The target is UDP-N-acetylglucosamine kinase.

Target sequence: MRNAPRSAGAAIRTDYRAWFSRAEEYVRRRRGVLIEAAPGSVEEFLDSALPFAADGYPVELVVLAVRAADSRLATALRYARALQIGGTGRFTTRSGHDTCFRALADTVAVAERHPQIAAITVMRRDGQALVRHEADGSGRASWALAAERLRPYTEEEAMAFLQLHHALRRALPRHRGELDDIAALARPLMPPHMQPARIDRPHPPVWPLPVRWQTSGYDSLSSLSRAA

Starting nanobody, numbered sequentially along the chain: QGQLVESGGGLVQPGGSLRLSCADAGDDFRFHILAWYRQAPGKERELVARISVSGRTKYADFVKGRFTISRDNAKSTLYLQMNSLKPEDTAMYYCARYGPFRNPEGYAYWGQGTRVTVSA

Backbone model:
């Protein structure tokens, strides 16, 4: 009996949701505020965060570090699930995803040097904290985010990615081009024996895969911050 | 002490206008909330106007549309346009930005101020 595609995606969201629930309870007991957000710019982040600091609250930033390909694949999974239950959703474009993804890196870089930000924690989607940065401007949080975004896939992670990608490619025939672009983002980080040996000319939509996203593919992150 | 230098104050008759400026020598100006405060003799400092990183503004109730705060990030300069000035607007005007969250000298950096006097 196998559950590979469901278990991989579900495990990631479950770990984050468990962390988020514990954080909510902790903050509620201290009469603080927990804000989940996917800001599209450094300015948008600062506009939401700095008023609390001006009122004397210690402001801490928690960053979910995710590879670009994993982030985009998660948004595609959310879309496919919405279609499956009869909902109306929109496939997240590369441009829309990548604006928030790039903004996160810029936001962390500014926040590390910003005197009003008390701490930054960078964590993996499975809940593992990679680094905690406090007010010294060392760049450790920016480095941890960048390192995790470029971390090679283990064999298990690569298999889960490819299985999910294959399933989504079958479920979303109108979006196979975008799904193939997502796989191209993952390919340099795959184990060598899982990388295609040959790349044919035709595809490459490769103008610098530059555009950035952050965990904006998580339903709970986007919904909660926008409802506030 | 600090990087903030106010200018543009002066003597003006009721109903007149002044434009205050605040220059910030730092290169991180655009990432800070900025504000104008004022202090009349014998009174505590009070907020006049505040502007966010993206340009969203907040005004004290006594302003009632007479003042406009703005920022020019390219010039690292904060402005306060004051119109329809009244004698009760007479005060030292300070620009401010918020300091480190553990600043023992309080939560804001201040300039030296510029004096505004409104009298007939």
């Amino acid at each position: 009996m196998r559950n590979a595609p469901r278990s991989a995606g579900a495990a990631i969201r479950t770990d984050y949701r468990a962390w988020f629930s514990r954080a909510e309870e902790y903050v509620r007991r201290r009469r603080g505020v927990l804000i989940e957000a996917a800001p599209g710019s450094v300015e948008e982040f600062l506009d939401s965060a700095l008023p609390f600091a001006a009122d004397g609250y210690p402001v801490e930033l928690v960053v979910l570090a995710v590879r670009a390909a994993d982030s985009r694949l998660a948004t595609a999974l959310r879309y496919a699930r919405a279609l499956q239950i009869g909902g109306t959703g929109r496939f997240t474009t590369r441009s829309g995803h990548d604006t928030c993804f790039r903004a996160l890196a810029d936001t962390v870089a500014v926040a590390e040097r910003h005197p009003q930000i008390a701490a930054i924690t960078v964590m993996r989607r499975d809940g593992q904290a990679l680094v905690r940065h406090e007010a010294d401007g060392s760049g450790r949080a920016s480095w941890a985010l960048a390192a995790e975004r470029l971390r090679p896939y283990t064999e298990e992670e690569a298999m889960a990615f490819l299985q999910l990608h294959h399933a989504l490619r079958r479920a979303l025939p109108r979006h196979r081009g975008e799904l193939d672009d997502i796989a191209a983002l993952a390919r340099p980080l795959m184990p060598p024996h899982m990388q295609p040996a040959r790349i044919d000319r035709p595809h490459p939509p490769v103008w610098p895969l530059p555009v950035r996203w952050q965990t904006s593919g998580y339903d709970s992150l986007s919904s909660l911050s926008r409802a506030a | 002490q600090g990087q903030l230098v106010e200018s543009g104050g002066g003597l003006v008759q009721p109903g007149g206008s002044l434009r205050l400026s605040c220059a910030d020598a730092g290169d991180d100006f655009r990432f800070h909330i900025l504000a104008w405060y004022r202090q009349a003799p014998g009174k505590e400092r009070e907020l006049v106007a505040r502007i966010s990183v993206s340009g969203r503004t907040k005004y004290a109730d006594f302003v009632k549309g007479r003042f406009t705060i703005s920022r020019d990030n390219a010039k690292s300069t904060l402005y306060l346009q004051m119109n329809s000035l009244k004698p009760e607007d007479t005060a030292m005007y300070y620009c401010a930005r918020y300091g480190p969250f553990r600043n023992p000298e309080g939560y804001a950096y201040w300039g030296q101020g510029t004096r505004v006097t409104v009298s007939a």

All structures and binding effects described here are computed predictions, not measurements.

The first variant swaps binder isoleucine 33 to methionine in CDR1 and serine 52 to threonine in CDR2. Ile33 rests against target Leu50 and Pro51, and Ser52 hydrogen-bonds to target Asp47. Predicted affinity is higher, and this variant becomes the template, the design on which further swaps are made. Met33 keeps those contacts and also reaches target Ala54, while Thr52 retains the hydrogen bond. Binder Arg50 gains a salt bridge to target Asp55, and binder Arg56 a hydrogen bond to the Asp47 backbone. Broader nonpolar contact and the new polar links may both contribute.

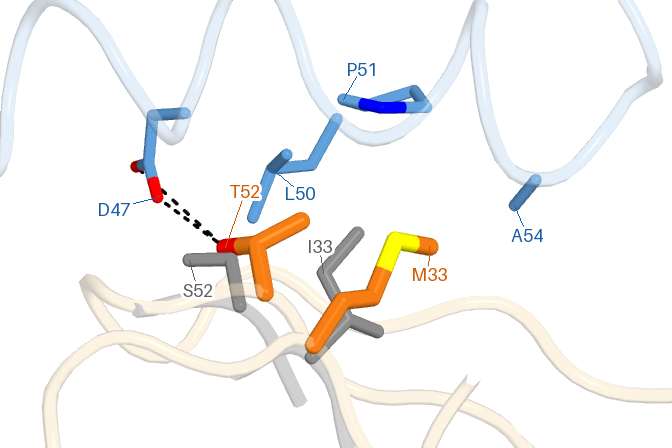
Isoleucine 33 to methionine and serine 52 to threonine, with old side chains gray, new ones orange, and target Asp47, Leu50, Pro51 and Ala54 blue. Here and below, any dashes link polar atoms that lie close in one sampled model; a bond that most other predictions lack is treated as absent in the text.

The next variant swaps threonine 52 to asparagine and, in CDR3, proline 100 to alanine. Thr52 bonds to target Asp47, and Pro100 lies against target Pro115. Predicted affinity is much lower. The binder shifts, Asn52 only grazes target Asp47 and Pro51, and Ala100 has no stable partner. Binder Arg56 and Phe101 lose their hydrogen bonds to the target backbone, suggesting that both loops are displaced.

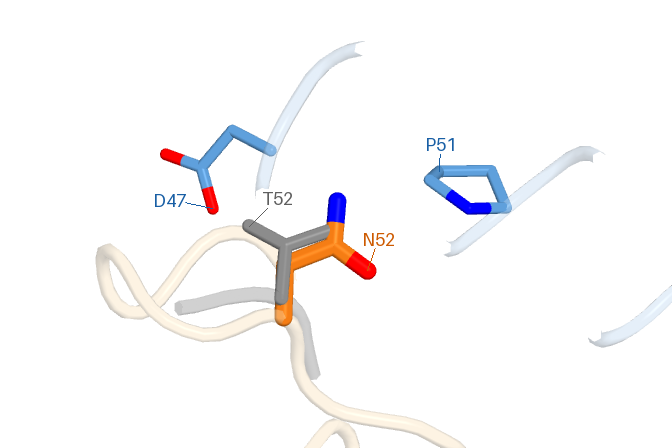
Threonine 52 to asparagine, beside target Asp47 and Pro51.

Arginine 56 to phenylalanine replaces a CDR2 residue that forms a salt bridge with target Asp47 and bonds to its backbone. Predicted affinity is essentially unchanged, and the template stays. Phe56 merely brushes Asp47, so the arginine's polar contacts appear dispensable.

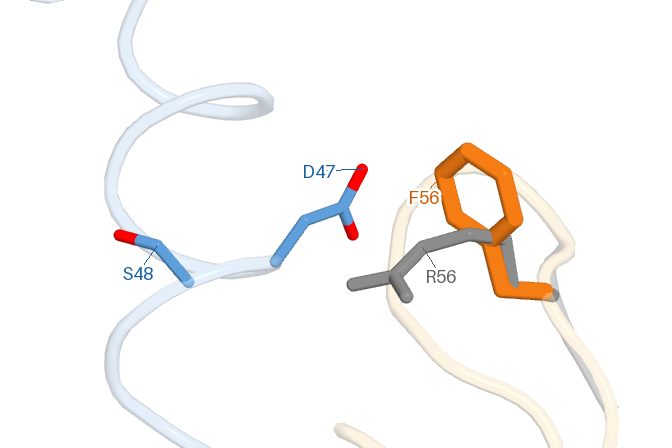
Arginine 56 to phenylalanine, near target Asp47 and Ser48.

Arginine 50 to isoleucine and arginine 56 to threonine change the CDR2 partners of target Asp55 and Asp47, respectively. The pair gives far lower predicted affinity, and the binder cannot be placed reliably. Since Arg56 was replaceable alone, loss of the Arg50 salt bridge is the likelier cause.

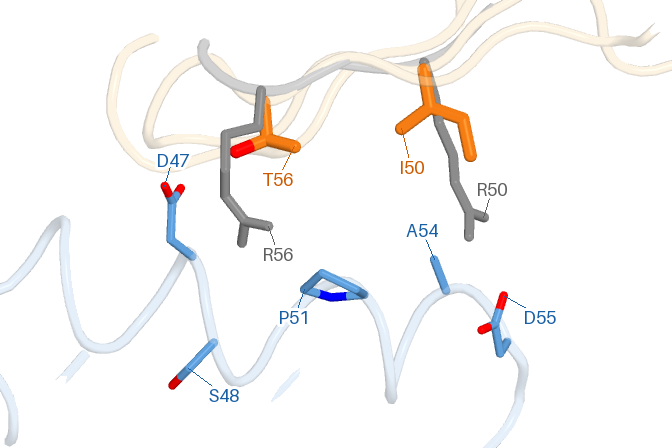
Arginine 50 to isoleucine and arginine 56 to threonine, overlaid on the template's pose near target Asp47, Pro51 and Asp55.

Also in CDR2, valine 53 to asparagine is paired with serine 54 to lysine. Val53 contacts target Glu43 and Leu46, and both backbones hydrogen-bond to target Asp47, as does the serine hydroxyl. Predicted affinity falls sharply, with no dependable binding geometry. The swaps probably disrupt a compact turn fitted around the Asp47 carboxylate.

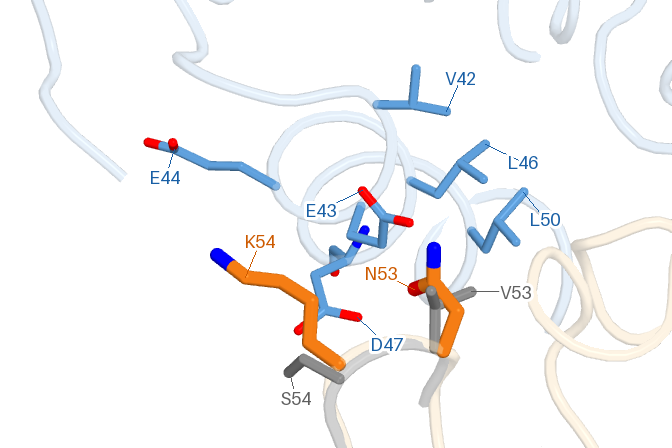
Valine 53 to asparagine and serine 54 to lysine, overlaid on the template's pose near target Glu43, Leu46 and Asp47.

Another variant swaps serine 54 to aspartate and tyrosine 98 to valine. Ser54 bonds to target Asp47, while Tyr98 in CDR3 leans on target Ala54 and Gln116. Predicted affinity is much lower, and the binder's placement is uncertain. Aspartate may repel Asp47, and valine may be too short to replace the ring.

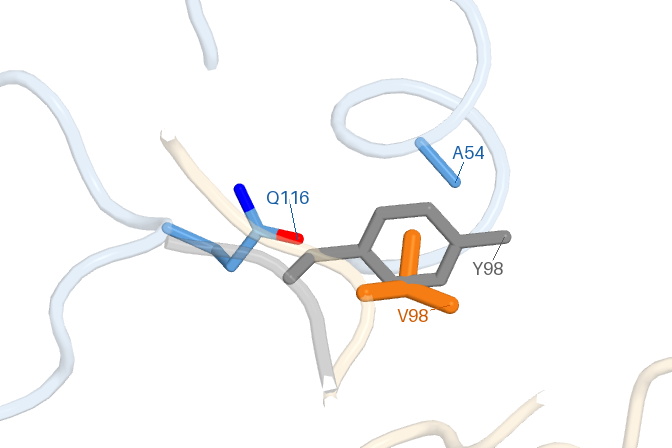
Tyrosine 98 to valine, overlaid on the template's pose beside target Ala54 and Gln116.

Valine 53 to lysine alone alters the side chain lying against target Glu43 and Leu46. Predicted affinity is far lower, and no reliable complex emerges. Despite the acidic residues nearby, this site seems to need a compact nonpolar group, which would also fit the earlier asparagine result.

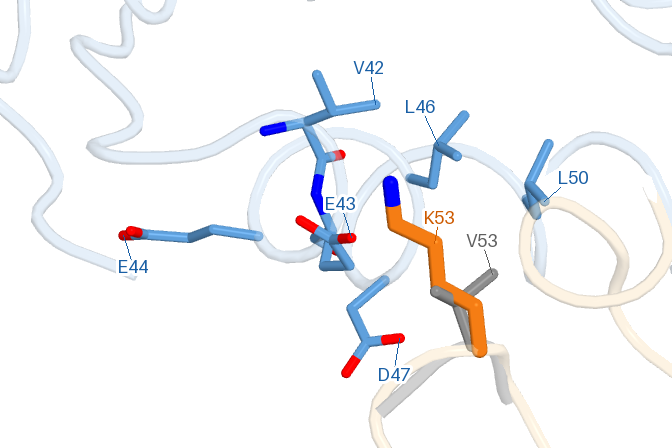
Valine 53 to lysine, overlaid on the template's pose among target Glu43, Leu46 and Asp47.

Arginine 30 to tyrosine in CDR1 comes with tyrosine 98 to leucine and proline 100 to tyrosine. Arg30 forms a salt bridge with target Glu43, Tyr98 contacts target Ala54 and Gln116, and Pro100 meets target Pro115. A large drop in predicted affinity follows, leaving the pose unresolved. Lost charge pairing or a reshaped CDR3 could be responsible.

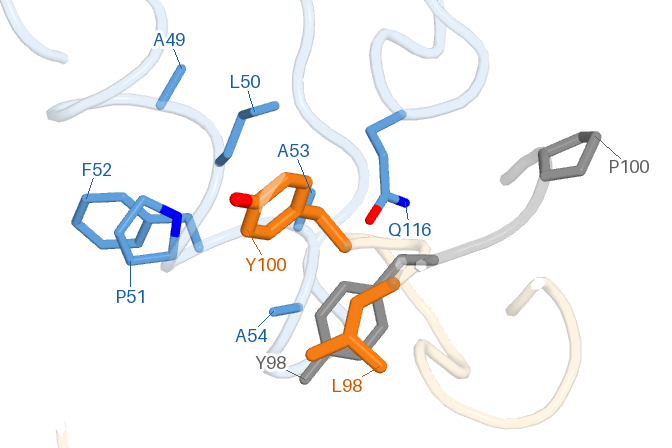
Proline 100 to tyrosine and tyrosine 98 to leucine, overlaid on the template's pose near target Leu50, Ala54 and Gln116.

Phenylalanine 101 to valine changes a CDR3 residue that touches target Pro58 and Ala118 and shares a backbone hydrogen bond with target Pro115. Predicted affinity is higher, and the swap enters the template. Val101 settles against target Ala53, Gly56 and Tyr57 instead. The smaller branched side chain apparently fits where the target's helix gives way to a loop.

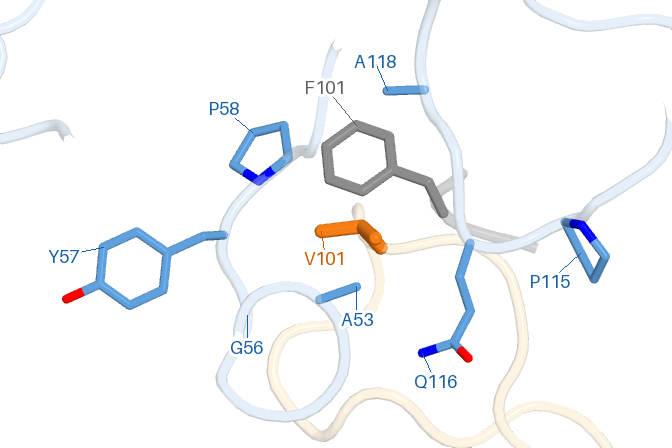
Phenylalanine 101 to valine, with target Ala53, Gly56, Tyr57, Pro58, Pro115 and Ala118.

Phenylalanine 31 to leucine in CDR1 is combined with glutamate 105 to arginine in CDR3. Phe31 covers target Val42, Leu46 and Val110, and its backbone bonds to target His114; Glu105 has no persistent contact. Predicted affinity stays about level, and neither swap is kept. Leu31 loses only Val42, and Arg105 finds no steady partner, suggesting that leucine covers enough of this hydrophobic patch.

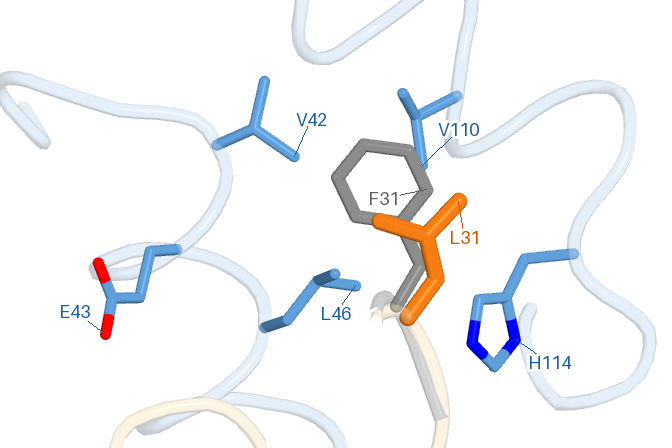
Phenylalanine 31 to leucine, with target Val42, Leu46, Val110 and His114.

Histidine 32 to phenylalanine replaces a CDR1 ring that rests on target Pro115. Predicted affinity is lower. Phe32 touches both Pro115 and target His114, so the contacts do not explain the decline.

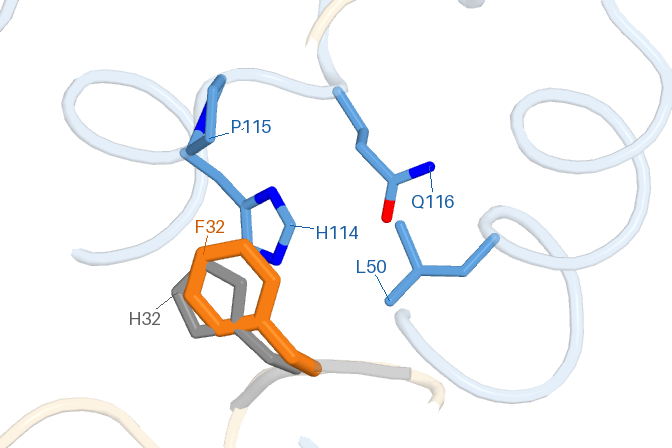
Histidine 32 to phenylalanine, beside target His114 and Pro115.

The next variant combines phenylalanine 31 to leucine with two CDR3 swaps, glycine 99 to glutamate and proline 104 to glycine. Phe31 occupies the hydrophobic patch, Gly99 skims target Pro115 and Gln116, and Pro104 makes no lasting contact. Predicted affinity is much lower. Leu31 behaves as before, Glu99 hardly reaches Gln116, and binder Val101 loses target Ala53. Because leucine was tolerated earlier, the cause probably lies in CDR3.

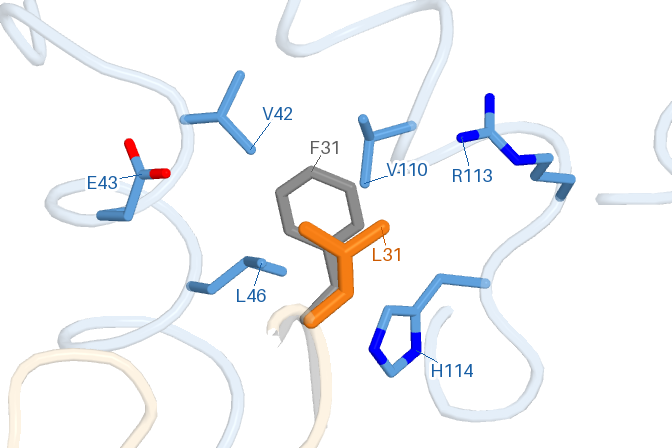
Phenylalanine 31 to leucine, near target Val42, Leu46, Val110, Arg113 and His114.

Arginine 56 to lysine accompanies proline 100 to glycine. In this template Arg56 bonds to the backbone of target Asp47, and Pro100 sits on target Pro115. The result is lower predicted affinity. Both new residues make only glancing contact. Binder Arg102 gains contact with target Ala135, but binder Tyr98 and Val101 lose target Gln116 and Ala53, respectively. Given the tolerance at position 56, a loop loosened by glycine is the more plausible explanation.

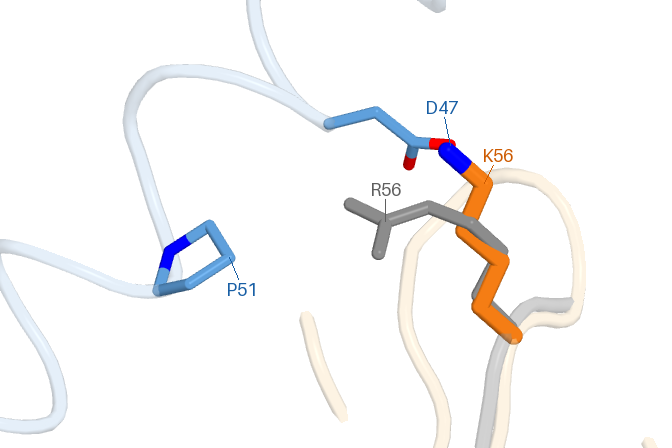
Arginine 56 to lysine, beside target Asp47 and Pro51.

Phenylalanine 31 to isoleucine and serine 54 to histidine alter the contacts with the hydrophobic patch and target Asp47. Predicted affinity is lower than the template's. Ile31 trades packing against target Val42 for His114. His54 lies against target Glu43 and Asp47, keeping the backbone hydrogen bond but not the side-chain one. Binder Asp28 gains a salt bridge to target Arg113, and binder Tyr107 meets target Gly56, but these gains apparently do not offset the losses.

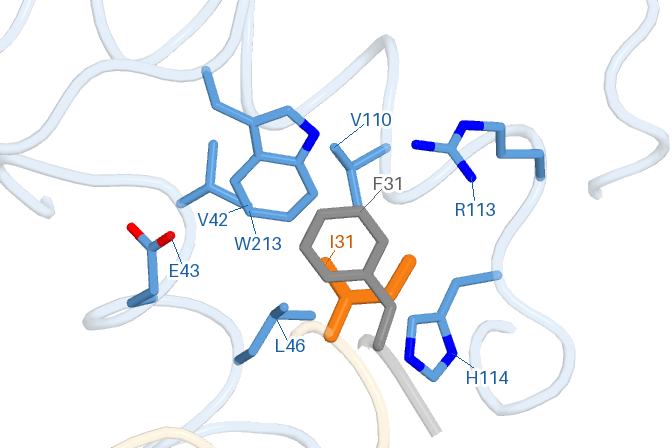
Phenylalanine 31 to isoleucine, with target Val42, Leu46, Val110 and His114.

Another variant swaps phenylalanine 31 to tyrosine, tyrosine 98 to tryptophan and glutamate 105 to aspartate. Phe31 covers the hydrophobic patch, Tyr98 contacts target Ala54 and Gln116, and Glu105 has no steady partner. Predicted affinity declines. Tyr31 preserves the patch contacts and Asp105 stays free, but Trp98 loses Gln116 and the binder shifts. Its Met33, Arg50 and Val101 part from target Ala54, Asp55 and Ala53, respectively, perhaps pushed away by the bulkier tryptophan.

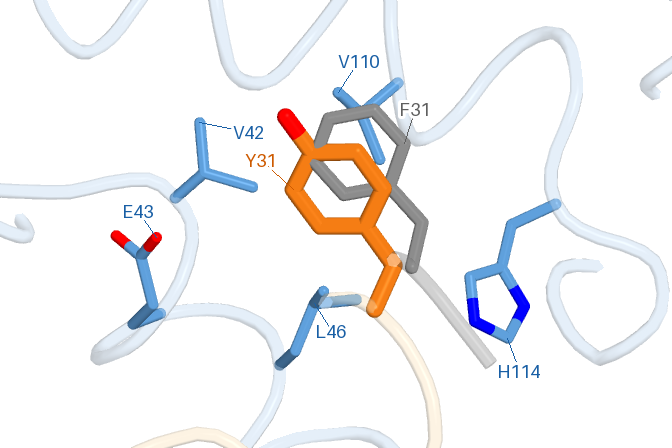
Phenylalanine 31 to tyrosine, with target Val42, Leu46, Val110 and His114.

Glycine 99 to glutamate, now alone, adds a side chain where the binder skims target Pro115 and Gln116. Predicted affinity is far lower. Glu99 presses against Gln116 and binder Pro100 reaches target Ala54, while binder Tyr98 and Met33 lose those respective partners and the binder's Arg50 salt bridge breaks. Glycine probably leaves room for its neighbors to seat, and this swap could account for the earlier triple variant containing it.

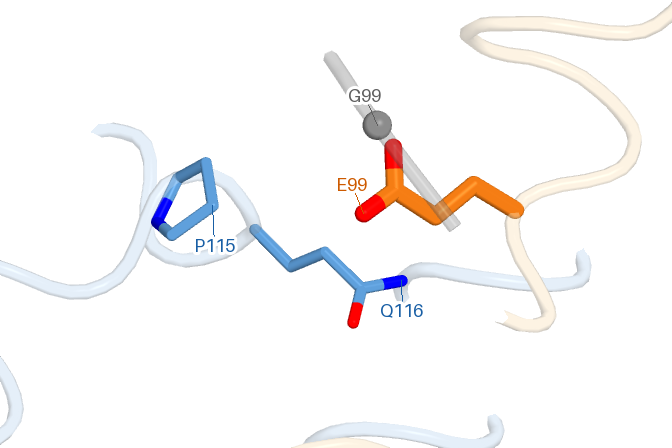
Glycine 99 to glutamate near target Pro115 and Gln116, with the template overlaid on the new pose.

Threonine 57 to alanine in CDR2 is combined with proline 104 to glycine and glycine 106 to proline in CDR3. None of the old residues contacts the target consistently. Predicted affinity is higher, and all three swaps are kept. In a shifted pose, Pro106 lies against target Ala54 and Gly56 and shares a backbone hydrogen bond with target Ala227. Gly104 grazes target Gly56, and binder Ala57 remains without a partner. Moving the proline may reshape CDR3 favorably, although no swap is isolated.

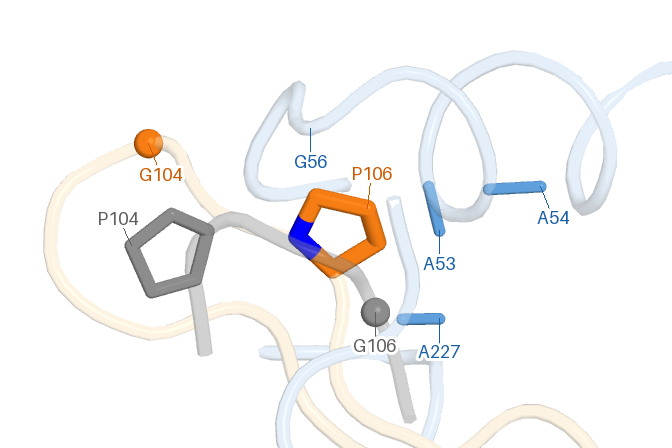
Glycine 106 to proline and proline 104 to glycine near target Ala54, Gly56 and Ala227, with the preceding template overlaid on the new pose.

This variant is the best overall, with much higher predicted affinity than the starting nanobody and a confidently modelled interface. It carries Met33, Thr52, Ala57, Val101, Gly104 and Pro106.

Final sequence: QGQLVESGGGLVQPGGSLRLSCADAGDDFRFHMLAWYRQAPGKERELVARITVSGRAKYADFVKGRFTISRDNAKSTLYLQMNSLKPEDTAMYYCARYGPVRNGEPYAYWGQGTRVTVSA

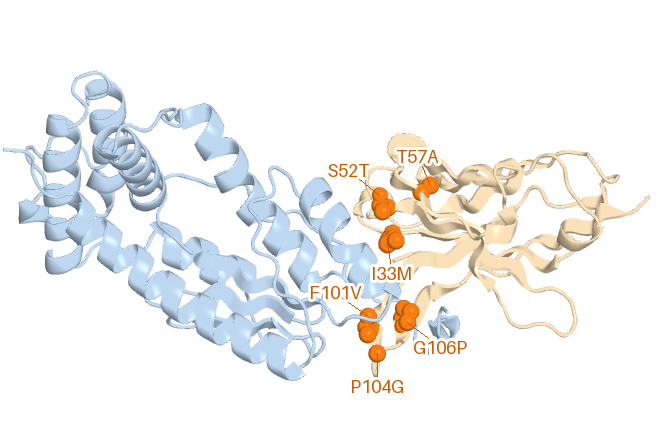
The final complex, with the target pale blue, the binder pale orange and side chains that differ from the start as orange spheres.

The predictions favor a binder that combines nonpolar packing with polar partners for the target's acidic residues. Binder position 31 suits phenylalanine, or apparently leucine, against target Leu46 and Val110, and binder Met33 spans target Leu50, Pro51 and Ala54. In CDR2, small hydroxyl residues at 52 and 54 flank a compact Val53 and hold target Asp47. Binder Arg30 and Arg50 pair with target Glu43 and Asp55, whereas position 56 can do without its charge.

In CDR3, the predictions favor Tyr98, Gly99, Pro100 and a small nonpolar residue at 101, with Gly104 and Pro106 beyond. In the final model, binder residues 105 to 110 also run along target Ser223 to Ala227, forming backbone hydrogen bonds and a salt bridge from binder Glu105 to target Arg226, while binder Asp28 and His32 engage target Trp213. The clearest swaps to avoid are lysine at 53, glutamate at 99 and phenylalanine at 32. Combined swaps also argue, less directly, against charged or bulky residues at 54 and against replacing Arg50, Tyr98 or Pro100.